# Side-chain substitutions in a minibinder against the SurA PpiC domain

The starting design was an 86-residue helical minibinder that lay mainly with its third and fourth helices against the PpiC domain of the chaperone SurA from Vibrio parahaemolyticus serotype O3:K6. All structures and binding outcomes here were computed predictions, and none was measured experimentally.

Target sequence: TVQYKIGHIQLRFTDGQDKSEVEAQAKALVKKLNDGADFTEMAYTYSKGPKALQGGDWGWMRKEEMPTIFADQIKMQNKGSIIGPFRSGVGFHILKIED

Starting design: MTLDEILELFEKSRDSAQDALRLAEILLEYARERGLEGEDFEKAERLRRFVAFHGMVKEDGESEEEIEKIWELAEKALEEFKKVVQ

The two are predicted to dock like this:
């Protein structure tokens, strides 16, 4: 069974901010990550997700153990890649897949 | 926090995203306070993972089917976690 080690950053919608602004922030963060920024540091700094204070590290898991919105984004060829941003009801998500 | 308090909060977490996310943080502190290592730490972390996922998908307003899928994984992880602390 194939497992994926998942890093996760969540940027949340807020009352005082247009959703397009949150999208722009998420896209800017993806660009920083693709340019070499440390994922763990960025998660610690910017994420509002459940594991933010642990660097966004959700550990190893199979796709069937993931929320569907994450599982749908993941392919074997994404190893080492930054995935996102993608939208949910509460904001935007960014994933990092480690092998 | 005691095992009984964790189990009580777990039951509340089924219907409360806020309680689920709070429990995820409590489980980390529980594992640290007891110096859990190896398999025992992994069992605590798996429970924390699925409780956190439950809180997130519930907060996101995902389908009931998705929410139940994740909750079942949390229940399985809870049974393994009980072996650590029994």
């Amino acid at each position: 069974t194939v497992q994926y080690k998942i890093g996760h950053i969540q940027l949340r919608f807020t009352d005082g901010q247009d959703k397009s602004e949150v999208e722009a922030q998420a896209k800017a963060l993806v660009k920083k990550l693709n340019d070499g920024a440390d994922f763990t540091e960025m998660a610690y700094t910017y994420s509002k997700g459940p594991k933010a204070l642990q660097g966004g590290d959700w550990g190893w898991m199979r796709k069937e153990e993931m929320p569907t919105i994450f599982a749908d984004q993941i392919k074997m060829q994404n190893k080492g890649s930054i995935i996102g941003p993608f939208r949910s009801g509460v904001g935007f998500h960014i994933l990092k897949i480690e092998d | 926090m005691t095992l009984d308090e964790i189990l009580e909060l777990f039951e509340k977490s089924r219907d409360s995203a806020q309680d689920a996310l709070r429990l995820a943080e409590i489980l980390l502190e529980y594992a640290r306070e007891r110096g859990l290592e190896g398999e025992d730490f992994e069992k605590a972390e798996r429970l924390r993972r699925f409780v956190a996922f439950h809180g997130m998908v519930k907060e996101d307003g995902e389908s009931e089917e998705e929410i139940e899928k994740i909750w079942e994984l949390a229940e399985k992880a809870l049974e393994e976690f009980k072996k650590v602390v029994q």

At the centre, binder Phe53, Met56 and Val57 covered a nonpolar patch formed by target Trp58, Met61, Pro67 and Phe70. Around it, binder Glu45, Arg46 and Glu59 formed salt bridges with target Lys51, Glu65 and Arg12, respectively. Binder helix 4 ran along target residues 65 to 68, while helix 2 touched target Pro50. Each round altered the best design up to that point, called the parent sequence, and was compared with it.

## Helix 3 and the neighbouring helices

In round 1, R49W gave a predicted loss. Binder Arg49 in helix 3 had hydrogen-bonded to the backbone of target Trp58 and Trp60 and rested against Met61. The variant could not be placed with confidence, perhaps because a rigid indole cannot reproduce arginine's reach and multiple donors.

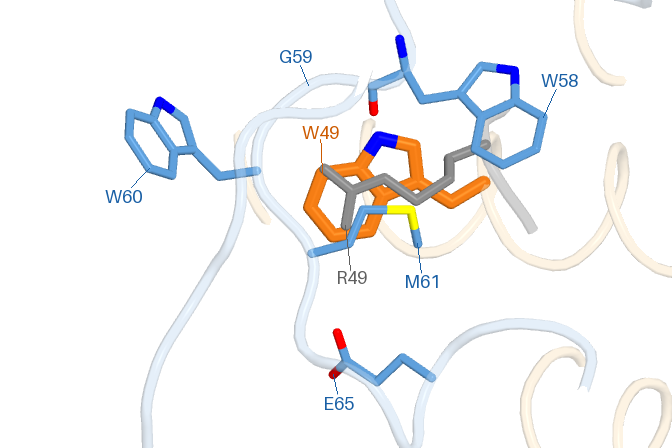
R49W near target Trp58, Trp60 and Met61, with the old side chain in gray, the new one in orange and target residues in blue. Dashes in these pictures mark polar contacts in a single prediction; only those that persist from model to model count as bonds in the text.

Round 2 combined E59D and D60P, and predicted affinity was much lower. Binder Glu59 had paired with target Arg12, and binder Asp60 had hydrogen-bonded to target Ser88 and the Val90 backbone. No reliable binding mode emerged. The shorter acid may have fallen short, or proline may have removed polar bonds and distorted helix 3.

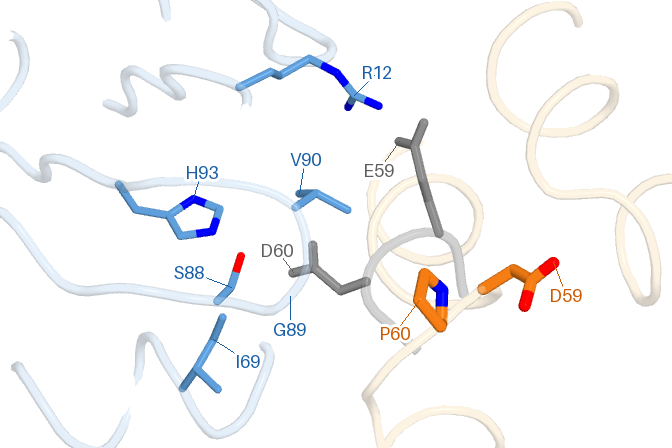
E59D and D60P, overlaid on the parent's pose, near target Arg12, Ser88 and Val90.

In round 3, A24H with L73R produced a large predicted gain. In binder helix 2, Ala24 had made no stable contact, whereas His24 hydrogen-bonded to the target Pro50 backbone and lay against Pro50, Lys51 and Trp58. In binder helix 4, Arg73 exchanged leucine's contact with target Glu65 for a hydrogen bond to the target Glu64 backbone. Binder Met56 and Asp60 also reached target His93. Either substitution could have driven the gain, and both were carried forward.

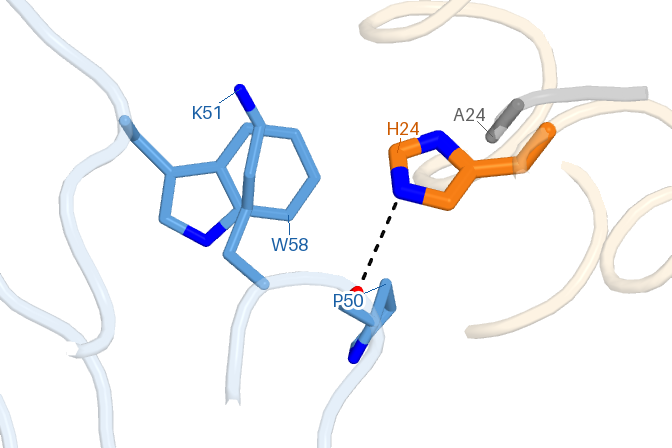
A24H beside target Pro50, Lys51 and Trp58.

The round 4 variant, E45R with F50N, scored far below the parent sequence. In helix 3, binder Glu45 had paired with target Lys51, and binder Phe50 had leaned on target Glu65. The variant's placement was uncertain. Charge repulsion near the lysine and loss of the aromatic surface were both plausible causes.

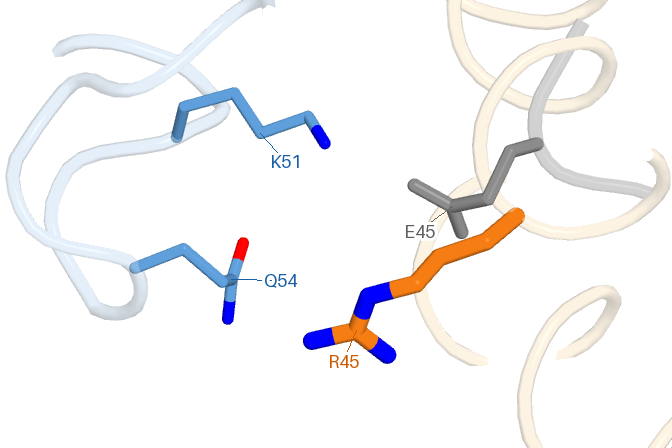
E45R, overlaid on the parent's pose, near target Lys51 and Gln54.

## Around target Pro67 and Pro50

The predicted effect of I70L in round 5 was positive. Binder Ile70 in helix 4 had only grazed target Pro67, whereas Leu70 settled against it, as did binder Met56. Moving the branch one carbon outward probably fitted the proline ring better. Leu70 was retained.

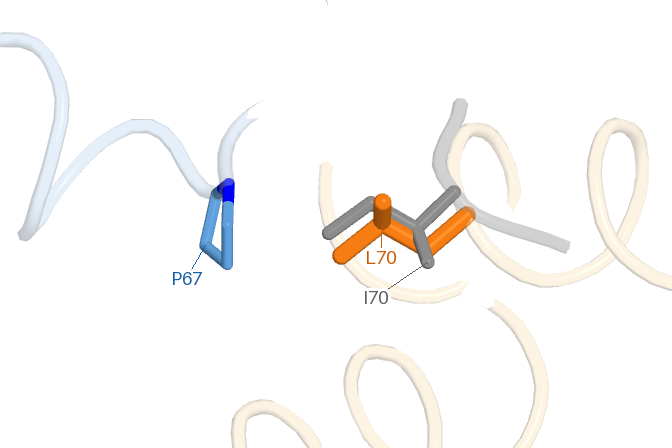
I70L beside target Pro67.

Round 6 introduced H24S, with a large predicted loss. Binder Ser24 kept neither histidine's hydrogen bond to target Pro50 nor its contacts with Pro50, Lys51 and Trp58. Serine was probably too short, and the result supported a contribution from His24 in round 3.

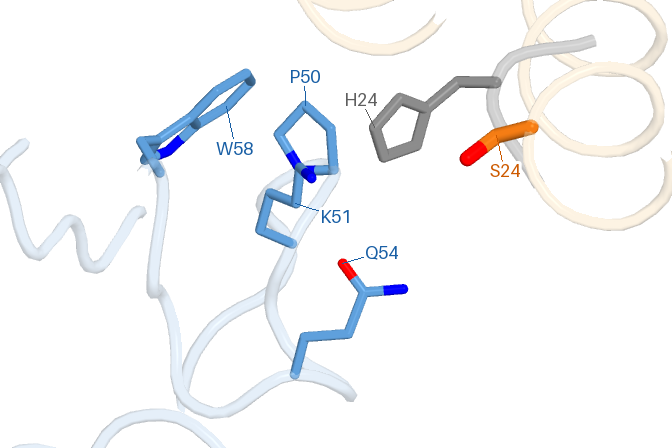
H24S near target Pro50, Lys51 and Trp58.

With E66Q in round 7, the design was predicted to bind worse. Binder Glu66 in helix 4 had hydrogen-bonded to both backbone and side chain of target Thr68, but Gln66 kept only the side-chain bond. A carboxylate, with two accepting oxygens, appeared better suited to these donors.

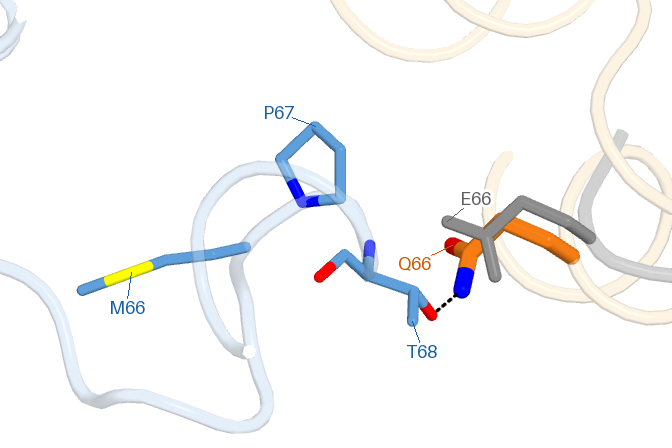
E66Q near target Pro67 and Thr68.

## The polar flanks of helix 3

In round 8, E45L and R46E together left predicted affinity much lower. The replaced binder residues had formed salt bridges with target Lys51 and Glu65, and no dependable complex was obtained without them. Leucine carries no charge and the new glutamate would face another acid, but these effects were not separated.

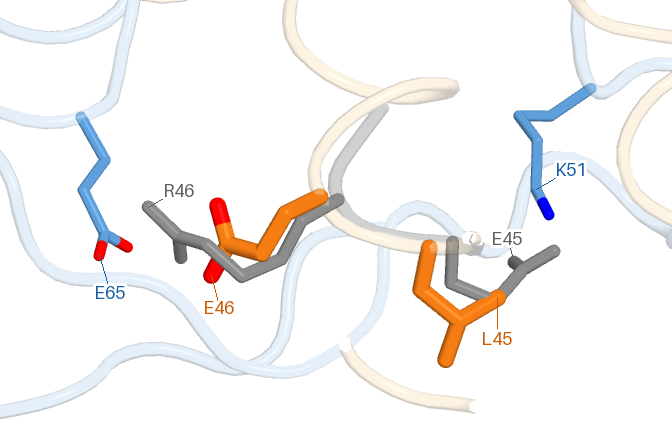
E45L and R46E near target Lys51 and Glu65.

D60H, in round 9, had a strongly negative predicted effect. Binder Asp60 had hydrogen-bonded to target Ser88, His93 and the Val90 backbone, whereas His60 merely rested on Ser88. The ring apparently could not replace a compact acceptor. Distant contacts shifted too, including loss of the bond from binder His24 to target Pro50.

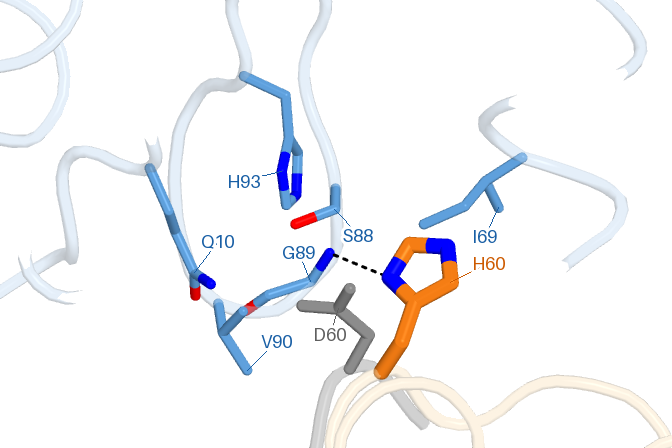
D60H near target Ser88, Val90 and His93.

## The central nonpolar patch

Round 10 tested F53I, which scored far below the parent sequence. Binder Ile53 still touched target Trp58 and Pro67 but no longer Met61. Binder His24 also lost packing, and binder Arg49 lost a salt bridge to target Glu65, suggesting that the phenyl ring helped seat the wider interface.

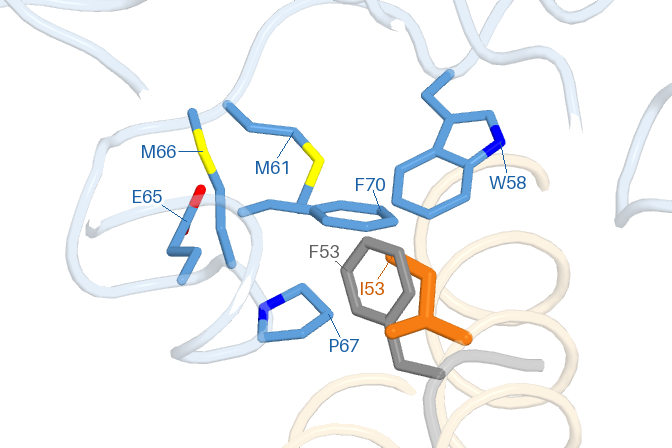
F53I among target Trp58, Met61 and Pro67.

In round 11, M56H brought a large predicted loss. Binder Met56 had fitted against target Pro67, Phe70 and His93, and the variant had no well-defined position on the target. A rigid, polar ring probably suited this recess less than a flexible, nonpolar chain.

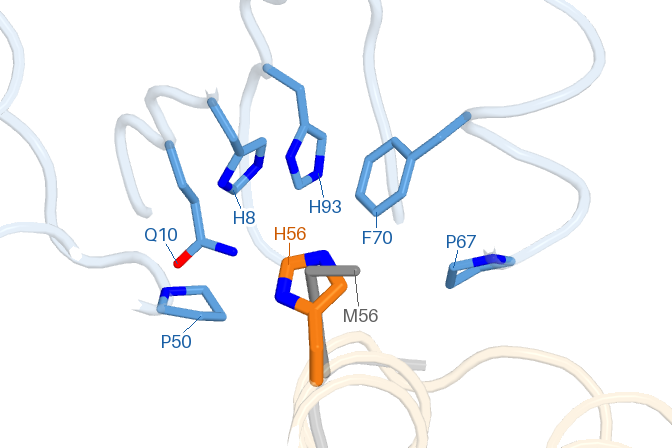
M56H near target Pro67, Phe70 and His93.

V57I and L70F in round 12 left predicted affinity essentially unchanged. Both binder positions still touched target Pro67, and the new phenylalanine also reached target Glu65 and Met66. Losses elsewhere, including that between binder His24 and target Trp58, may have offset the added surface. Neither substitution was kept.

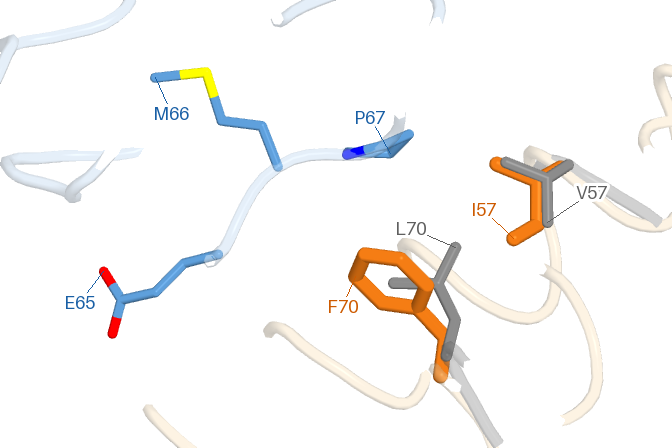
V57I and L70F near target Glu65, Met66 and Pro67.

## Target backbone groups and the surface between them

The K69R variant of round 13 was predicted to bind better. In the parent sequence, binder Lys69 in helix 4 only brushed target Thr68, whereas Arg69 hydrogen-bonded to the backbone of target Glu64 and Met66. Its broad guanidinium group plausibly bridged the carbonyls. The gain came despite some lost packing elsewhere and the approach of binder Arg73 to the like-charged target Arg62. Arg69 was carried forward.

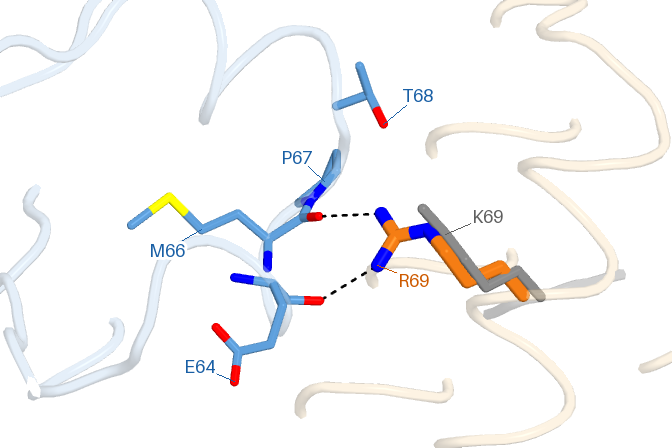
K69R near target Glu64, Met66 and Thr68.

In round 14, D60N lowered predicted affinity. Binder Asn60 kept the hydrogen bond to target Ser88 but lost those to the Gly89 and Val90 backbone. Because the shape scarcely changed, this target loop seemed to prefer a charged acceptor.

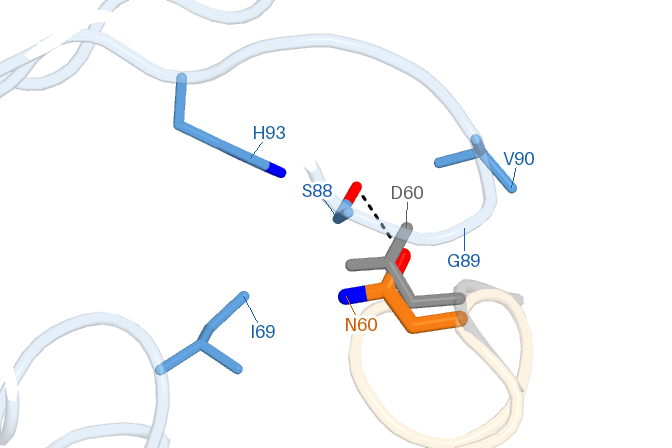
D60N near target Ser88, Gly89 and Val90.

For H24L in round 15, the predicted effect was strongly negative. Binder Leu24 made only glancing contact with target Pro50, losing the hydrogen bond and the packing against Lys51 and Trp58. Together with H24S, this suggested that the site needed a flat ring with a donor, and that bulk or polarity alone was insufficient.

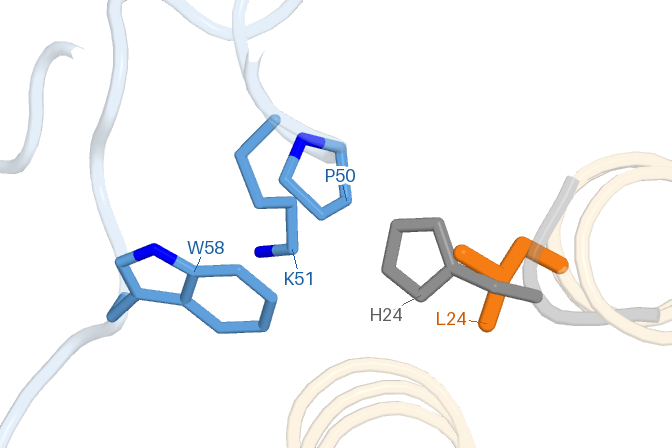
H24L beside target Pro50, Lys51 and Trp58.

Round 16 made the substitution F53L, giving a predicted loss. Like isoleucine, binder Leu53 retained target Trp58 and Pro67 but missed Met61, and binder His24 and Arg49 again lost contacts. Neither aliphatic side chain appeared to span the patch as phenylalanine did.

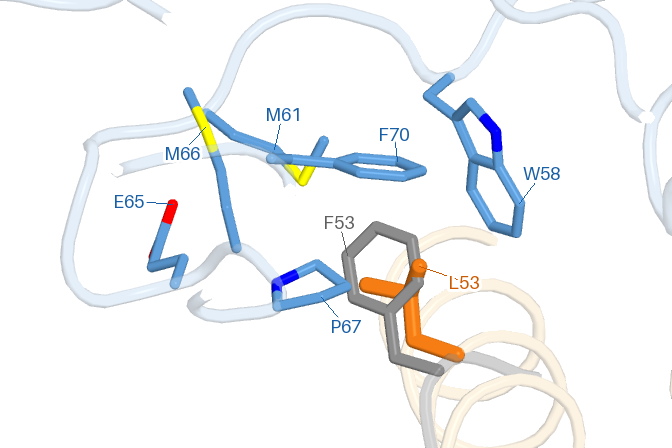
F53L among target Trp58, Met61 and Pro67.

In round 17, E62D with E66Q scored below the parent sequence. Binder Glu62, in a loop, had scarcely reached target Ile69, and Asp62 made no lasting contact. Binder Gln66 again lacked the bond to the target Thr68 backbone. Given round 7, E66Q could have accounted for the result, leaving the effect of E62D unresolved.

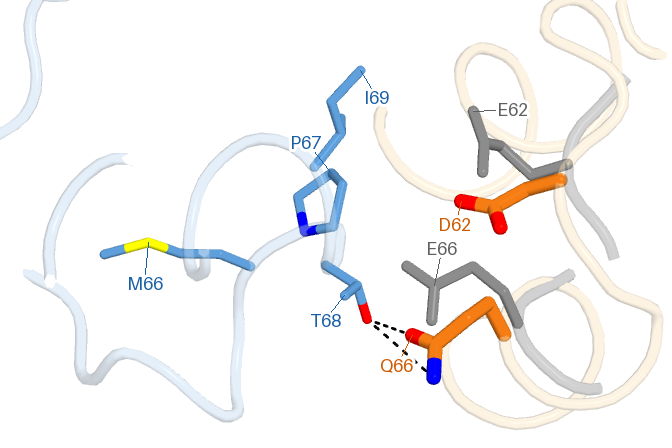
E62D and E66Q near target Thr68 and Ile69.

Round 18 paired F53W with M56N, and the variant was predicted to bind much worse. Binder Phe53 had covered target Trp58, Met61 and Pro67, while binder Met56 lay against target His8, Pro50 and Phe70. No trustworthy arrangement was found. Tryptophan may have crowded the centre, asparagine may have been too short and polar, or both.

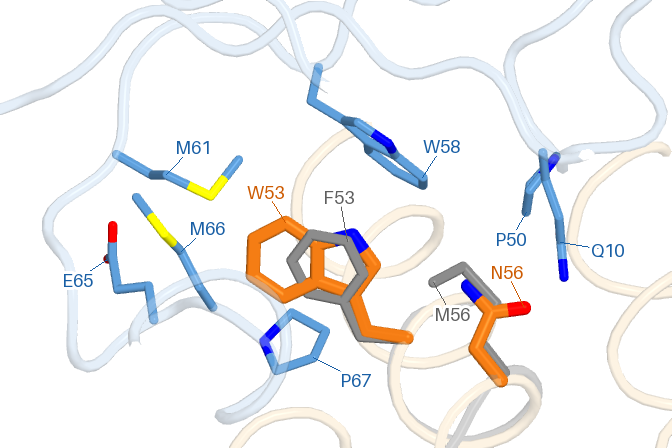
F53W and M56N, overlaid on the parent's pose, near target Pro50, Trp58, Met61 and Pro67.

## The whole interface

The best design came from round 13 and carried A24H, K69R, I70L and L73R. It scored far above the starting design, and its interface was predicted with confidence.

Final design: MTLDEILELFEKSRDSAQDALRLHEILLEYARERGLEGEDFEKAERLRRFVAFHGMVKEDGESEEEIERLWERAEKALEEFKKVVQ

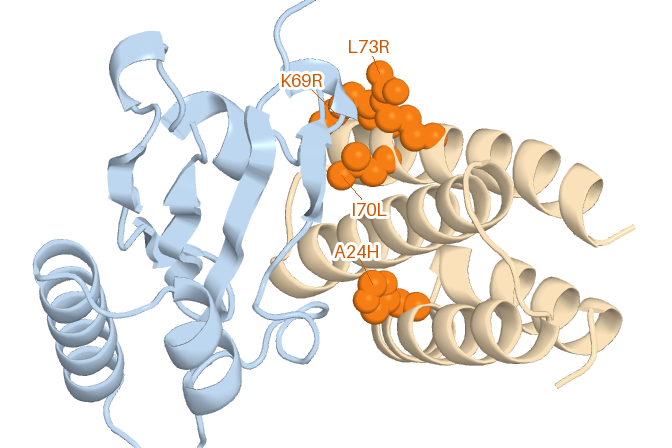
The final complex, with the target in pale blue, the binder in pale orange and side chains that differ from the start as orange spheres.

At the centre, the predictions favored closely fitted nonpolar binder residues: phenylalanine at 53 across target Trp58, Met61 and Pro67, methionine at 56 beside target Phe70, and leucine at 70 against target Pro67. Around these, they favored side chains that hydrogen-bonded to the target backbone. The binder's donors were His24 at target Pro50, Arg49 at target Trp58 and Trp60, and Arg69 at target Glu64 and Met66, joined by binder Arg73, which was never tested alone. Its preferred acceptors were the carboxylates of Asp60, at target residues 88 to 90, and Glu66, at target Thr68.

The predictions disfavored turning those two acids into amides, replacing the rings at binder positions 24 and 53 with nonaromatic side chains, and placing polar residues at 56. Paired substitutions also argued, less directly, for avoiding proline in helix 3 and keeping binder Glu45, Arg46 and Glu59 opposite target Lys51, Glu65 and Arg12. Extra bulk at binder positions 57 and 70 together brought no predicted benefit.